Mutating a helical minibinder against a PTS IIA subunit

The target is a IIA subunit from the phosphotransferase system (PTS) of Bacillota, a pathway that imports and phosphorylates sugars.

Target sequence: MTDRSKMSLEEISFQIILYAGNARSFSMEGIALAREKKFEEARKKIEDAESAFVEAHHFQTELLQTEANGEPITPSVLLVHAQDHLMTSMTVKELAAEIIFLHESK

The site runs along helices from target E50 to F101 and includes the loop from G70 to P75. A 73-residue minibinder lays two helices against it.

Starting binder: SEEIIKSLKKSIKYDFKTIKLFKKIKNRLEKKLEKDPDDKEIKFNIAIIEYLIEKWKEHAKDLMDLLIAVMAQ

Predicted starting complex, target first:
Amino acid sequence: MTDRSKMSLEEISFQIILYAGNARSFSMEGIALAREKKFEEARKKIEDAESAFVEAHHFQTELLQTEANGEPITPSVLLVHAQDHLMTSMTVKELAAEIIFLHESK
Amino acid sequence: SEEIIKSLKKSIKYDFKTIKLFKKIKNRLEKKLEKDPDDKEIKFNIAIIEYLIEKWKEHAKDLMDLLIAVMAQ
């Protein structure tokens, strides 16, 4: 089933979107937990968000490094969409951490 | 807090690494265009990469603004 010889641009873009989405979901869960004053659980969710984001960024870096060193790709709508997910998930993750800190400090 | 500041600094570094890689891709597309100057597909691809570079620069600026705000607390 899985062809591991080489992932296509589309397949890698989907992986970025998947892991970025997971990071965003974990971030939002962390905020919800902080609103309930479950701060240790909230921080654990931020750790989960960071782990998911690292995976998304790994796929991003691998793709771009390969394309920068080889024959340039034709950018696609899917690649652009994956960049949006990555940017928004990173921002949400960082803001979620600040929001949790603010709740804990009250 | 110190942890949030460290995370933001790391995320900003990720952004600049991404920008650098997109600039490298742009440079190779520009060299490809020199060999075929009327290739509209290559011109369009360069425009897309330029757009992505600008979006990532804006994102990095937003994270830097957030870092400054967190450090001012």

All structures here are computed, and every effect on binding reflects a model's assessment of the predicted interface, not a measurement. Mutations are always in the binder. Each variant is made from and compared with the reference, the best design so far.

L8Q/Q73H ranks about level with the starting design. Q8 lies against target E94 as the leucine does, while H73 gives up the glutamine's hydrogen bond to target E98. That bond at the binder's tip seems dispensable, and the reference is unchanged.

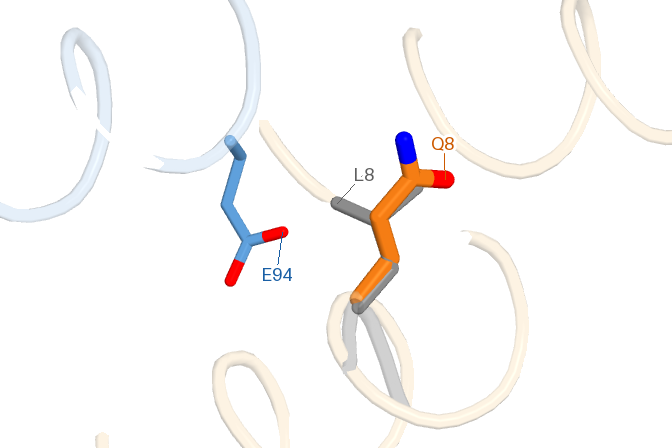
L8Q beside target E94, with the old side chain in gray, the new one in orange and target residues in blue. Here and below, any dashes link polar atoms that lie close in one sampled model; only those that persist from model to model count as bonds in the text.

E41D/I48S is predicted to bind worse and is dropped. E41 only grazes target T74, and D41 has no steady contact. S48 still meets target P75, but a small polar side chain probably covers the proline ring less well than isoleucine.

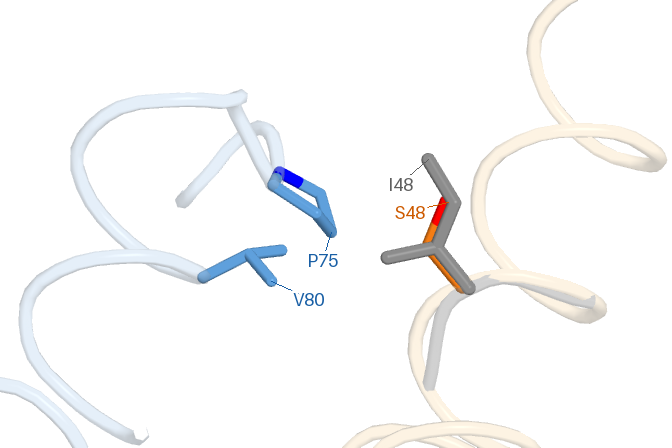
I48S with target P75 and V80.

N45D/L52I leaves the ranking essentially unchanged and is not kept. D45 holds on to target P75 but loses T74. I52 retains target V80 and Q83 and adds L79, so this largely nonpolar patch appears to accept either leucine or its isomer.

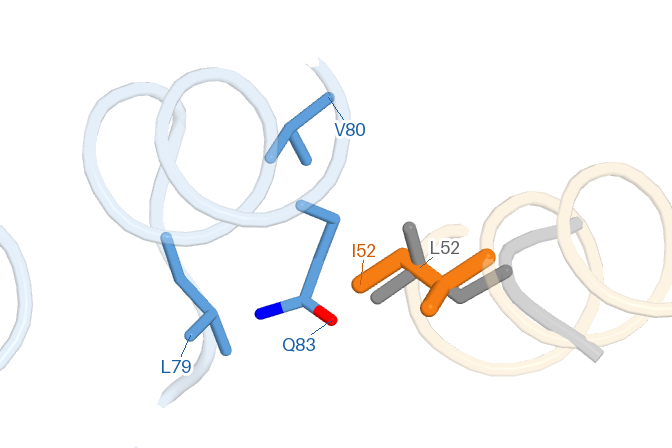
L52I with target L79, V80 and Q83.

S7T/L8V/S11M is strongly disfavored by the calculation. In the reference, both serines hydrogen-bond to target E94, L8 rests against it, and S11 also touches target M90. The variant cannot be placed reliably, so there are no new contacts to explain the result.

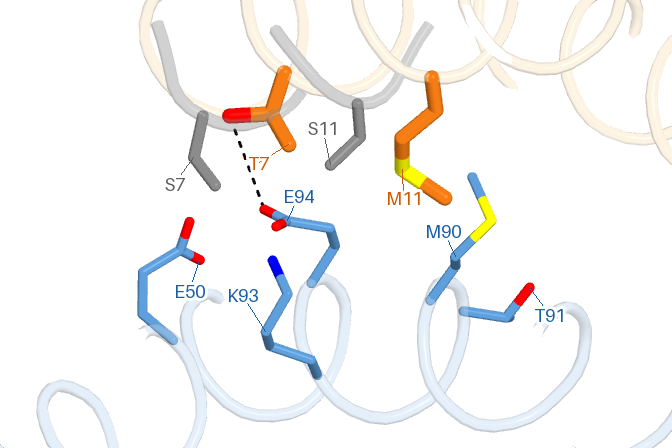
S11M and S7T with target E50, M90, T91, K93 and E94.

L21N/L63S ranks far lower. N21 keeps target L64 but loses Q65, and S63 hardly reaches target M90, against which the binder's leucine packs. Replacing hydrophobic cover with polar groups on both helices is a plausible cause, though their shares cannot be separated.

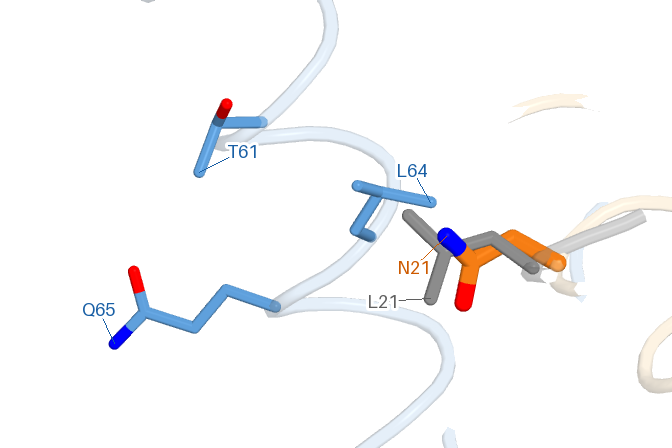
L21N with target T61, L64 and Q65.

S11D/I49F/L66I is predicted to bind better and becomes the reference. D11 trades the serine's hydrogen bond to target E94 for a salt bridge with target K93, despite the like charge of E94 nearby. F49 extends from target P75 to I73, and I66 keeps the contact with target L95. Binder K10 also pairs with target E50, while binder K32 loses its bridge to target E71. Both the new charge pairing and the broader cover of the loop could contribute.

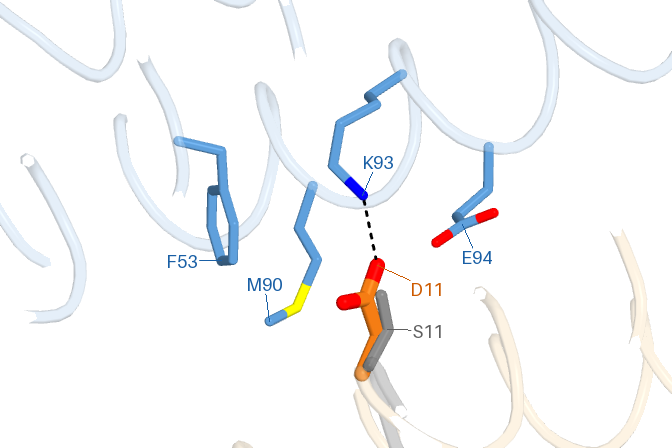
S11D with target F53, M90, K93 and E94.

With L8F/W56I, the ranking falls sharply. F8 meets target E94 as before, but I56 keeps only target M87, losing the tryptophan's packing on L86 and its hydrogen bond to Q83. Isoleucine has neither the broad surface nor the donor of an indole ring, which makes it the likelier culprit.

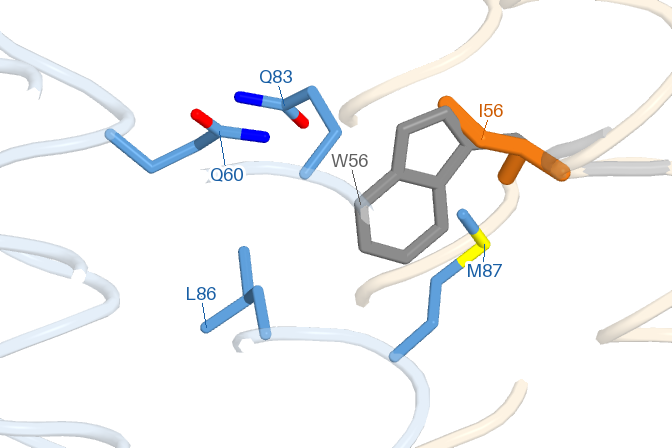
W56I with target Q60, Q83, L86 and M87.

The calculation favors Y14F/N45D, and both mutations enter the reference. Without the hydroxyl, the ring at 14 leaves target F53, keeps H57 and M90, and gains Q60 and L86. Binder T18 now hydrogen-bonds to target Q60, and D45 stays on target P75. The ring may be better seated, but neither mutation is tested alone.

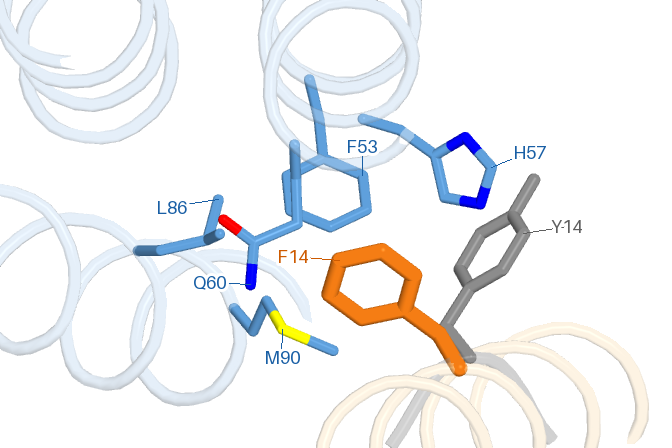
Y14F with target F53, H57, Q60, L86 and M90.

F14T/I25V makes no clear difference, so the reference stands. T14 retains only target H57, and the hydrogen bond from binder T18 to target Q60 disappears. V25 meets target E67 and I73 just as isoleucine does. The contacts do not explain why losing the ring costs so little.

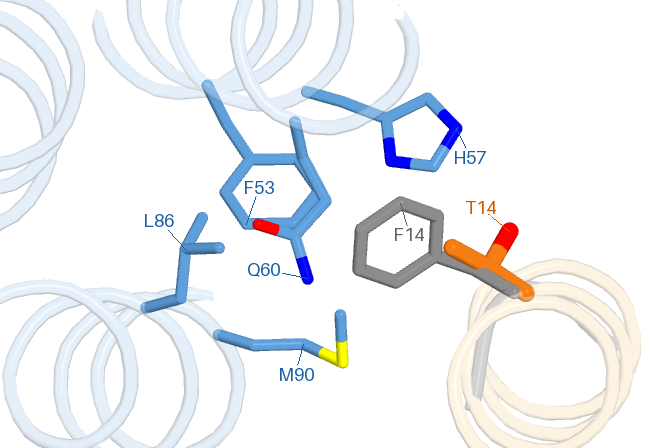
F14T with target F53, H57, Q60, L86 and M90.

F22T/D45T/H59Y ranks far below the reference, whose F22 sits on target Q83 and D45 on target P75. Its H59 packs against target M87 and M90 and hydrogen-bonds to T91 and the M87 backbone. A longer tyrosine might not fit that arrangement, but the variant yields no trustworthy binding geometry to check.

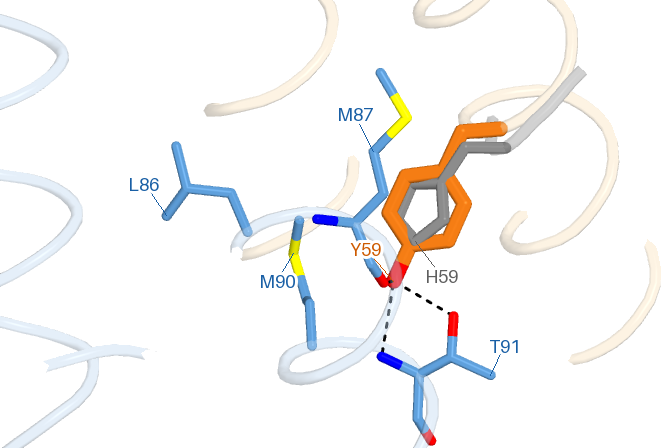
H59Y with target L86, M87, M90 and T91.

F49M/L52W is predicted to bind much worse. M49 makes no lasting contact, whereas phenylalanine covers target I73, P75 and L79. W52 adds target M87 to V80 and Q83, yet binder T18 and L21 lose contacts on the other helix. The bulky indole may shift the binder while the target loop loses cover.

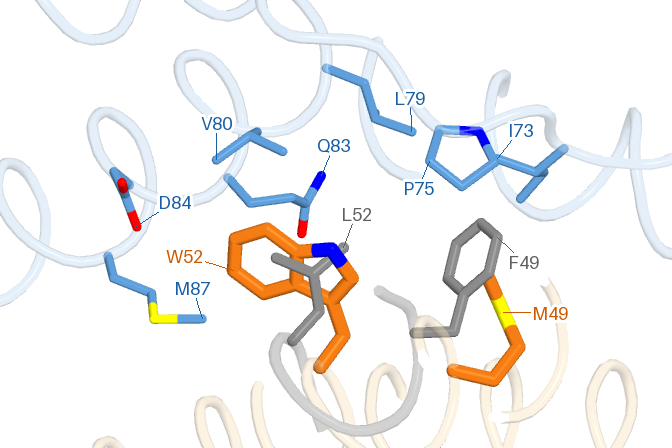
L52W and F49M with target I73, P75, L79, V80, Q83, D84 and M87.

D15M/I25R/I48V ranks lower. M15 packs on target M90, which the aspartate only brushes, and V48 stays on target P75. R25 replaces nonpolar contact with target I73 by a hydrogen bond to its backbone and forms a salt bridge with target E67. These gains may be offset as binder L21 loses target L63 and binder F49 loses target L79.

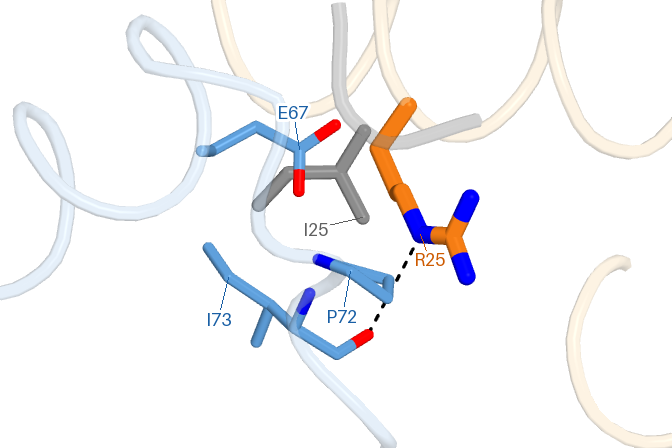
I25R with target E67, P72 and I73.

The calculation has no real preference for or against F14Y/F49Y, which is not adopted. Y14 returns to target F53 and H57, leaving Q60, L86 and M90. Y49 keeps target P75 and hydrogen-bonds to the I73 backbone, but loses L79. Either aromatic seems workable at these positions, although opposing effects could cancel.

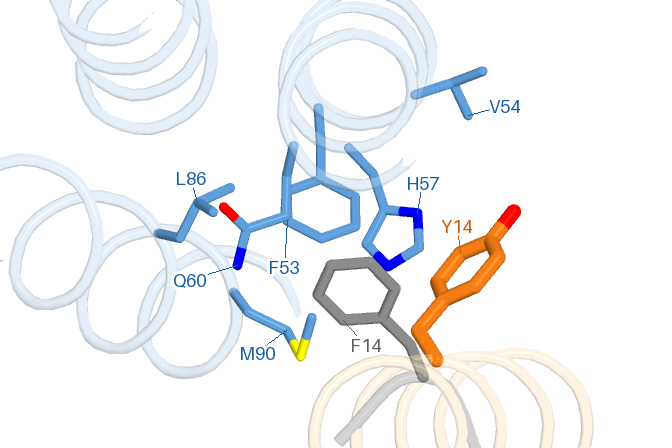
F14Y with target F53, V54, H57, Q60, L86 and M90.

L21S/D45E also ranks about the same, leaving the reference in place. S21 keeps target L64 but loses L63 and E67, while E45 remains on target P75. A polar residue is thus tolerated at 21 here, hinting that the large drop with L21N/L63S owes more to binder position 63, or to asparagine specifically.

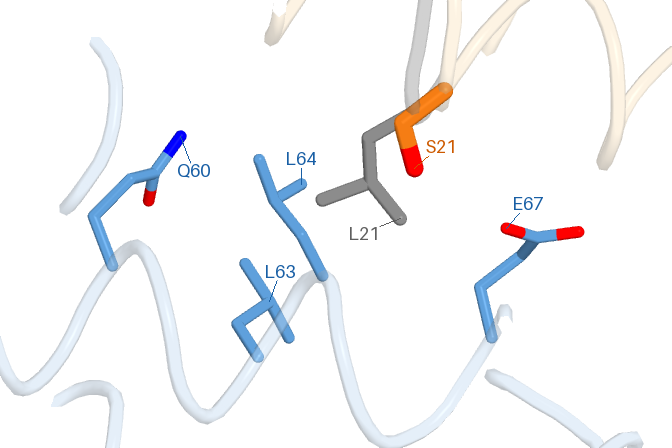
L21S with target Q60, L63, L64 and E67.

R28Y/L52T is heavily disfavored. Y28 rests on target P72 but gives up the arginine's salt bridge to target E67 and hydrogen bond to its backbone. T52 keeps target Q83 and loses V80. Lost charge pairing and thinner hydrophobic packing are both credible explanations.

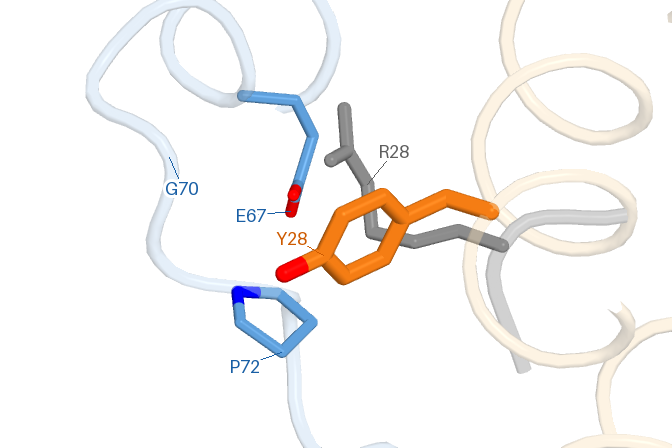
R28Y with target E67, G70 and P72.

Predicted binding drops steeply with L8Y/D11Y/I66W. Y8 scarcely meets target E94, and W66 loses the isoleucine's hold on target L95. Y11 hydrogen-bonds to target E50 and packs on F53 and M90, but forfeits the bridge to K93. Binder I4 also leaves target E98 and F101, suggesting that these large rings together pry this end of the binder away.

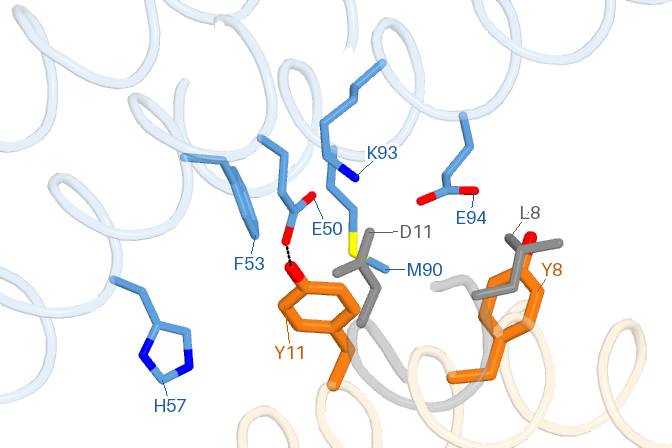
D11Y and L8Y with target E50, F53, H57, M90, K93 and E94.

T18N/I25A ranks higher and becomes the reference. N18 preserves the threonine's hydrogen bond to target Q60 and also packs against it. A25 loses target I73 and only skims E67, while binder R28 gains contact with target G70 and P72. The amide may suit Q60 better, or the small alanine may let the helix settle against the loop.

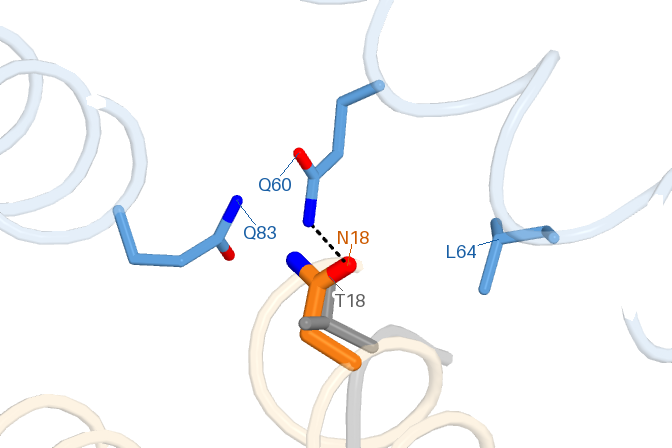
T18N with target Q60, L64 and Q83.

L8H/W56Y is predicted to bind worse. H8 adds a hydrogen bond to the leucine's contact with target E94. Y56 still hydrogen-bonds to target Q83 and packs on M87, but misses L86 and M90, both covered by tryptophan. Keeping the polar link apparently does not make up for the smaller ring.

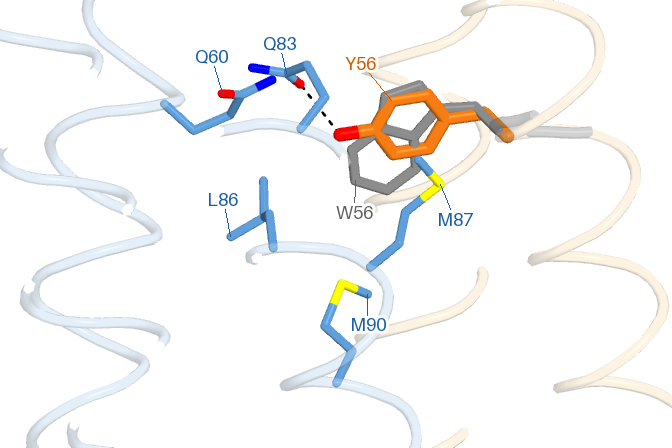
W56Y, from the L8H/W56Y variant, with target Q60, Q83, L86, M87 and M90.

S1M/L8K/W56Y ranks far lower. M1 touches target F101 as serine does, and K8 adds a salt bridge and a backbone hydrogen bond with target E94. Y56 again misses target L86 and M90. Since the previous variant shares W56Y, the deeper fall points to M1 or K8, though their contacts do not show why.

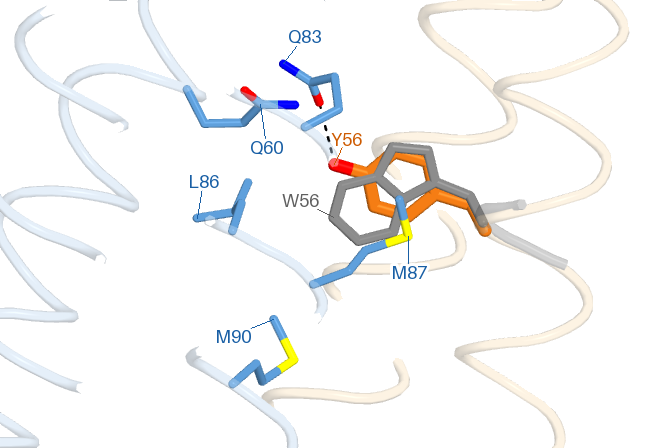
W56Y, from the S1M/L8K/W56Y variant, with target Q60, Q83, L86, M87 and M90.

The best design overall carries S11D/Y14F/T18N/I25A/N45D/I49F/L66I. It ranks far above the starting design, and its interface is predicted with confidence.

Final binder: SEEIIKSLKKDIKFDFKNIKLFKKAKNRLEKKLEKDPDDKEIKFDIAIFEYLIEKWKEHAKDLMDILIAVMAQ

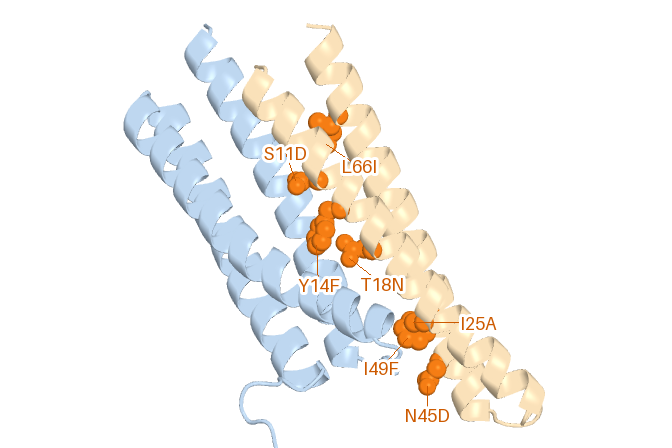
The final complex, with the target in pale blue, the binder in pale orange and side chains that differ from the start as orange spheres.

The predictions favor broad cover of target L86, M87 and M90, with hydrogen bonds to Q83 and T91. Binder W56 and H59 supply this, and every variant replacing either ranks lower, although always alongside other mutations. Near the target loop, they favor hydrophobic I48 on P75, an aromatic at 49 over I73 and P75, and leucine or isoleucine at 52 against V80.

The favored polar partners are aspartate at binder 11 for target K93, asparagine at 18 for target Q60, and arginine at 28 for target E67, with a small residue at 25. At the other end of the site, the best design keeps binder I4 on target A97 and F101, and a medium-sized aliphatic at 66 on target L95. Binder positions 14, 21 and 45 appear more forgiving.

The calculations argue against a smaller side chain at binder 56, small polar residues at 48, 52 and 63, tryptophan at 52, and large rings at 8, 11 and 66 together. These warnings all come from combined mutations. Added hydrogen bonds or salt bridges at 8 or 25 do not rescue variants that lose packing elsewhere, so the predictions favor preserving the nonpolar cover first and fitting polar partners around it.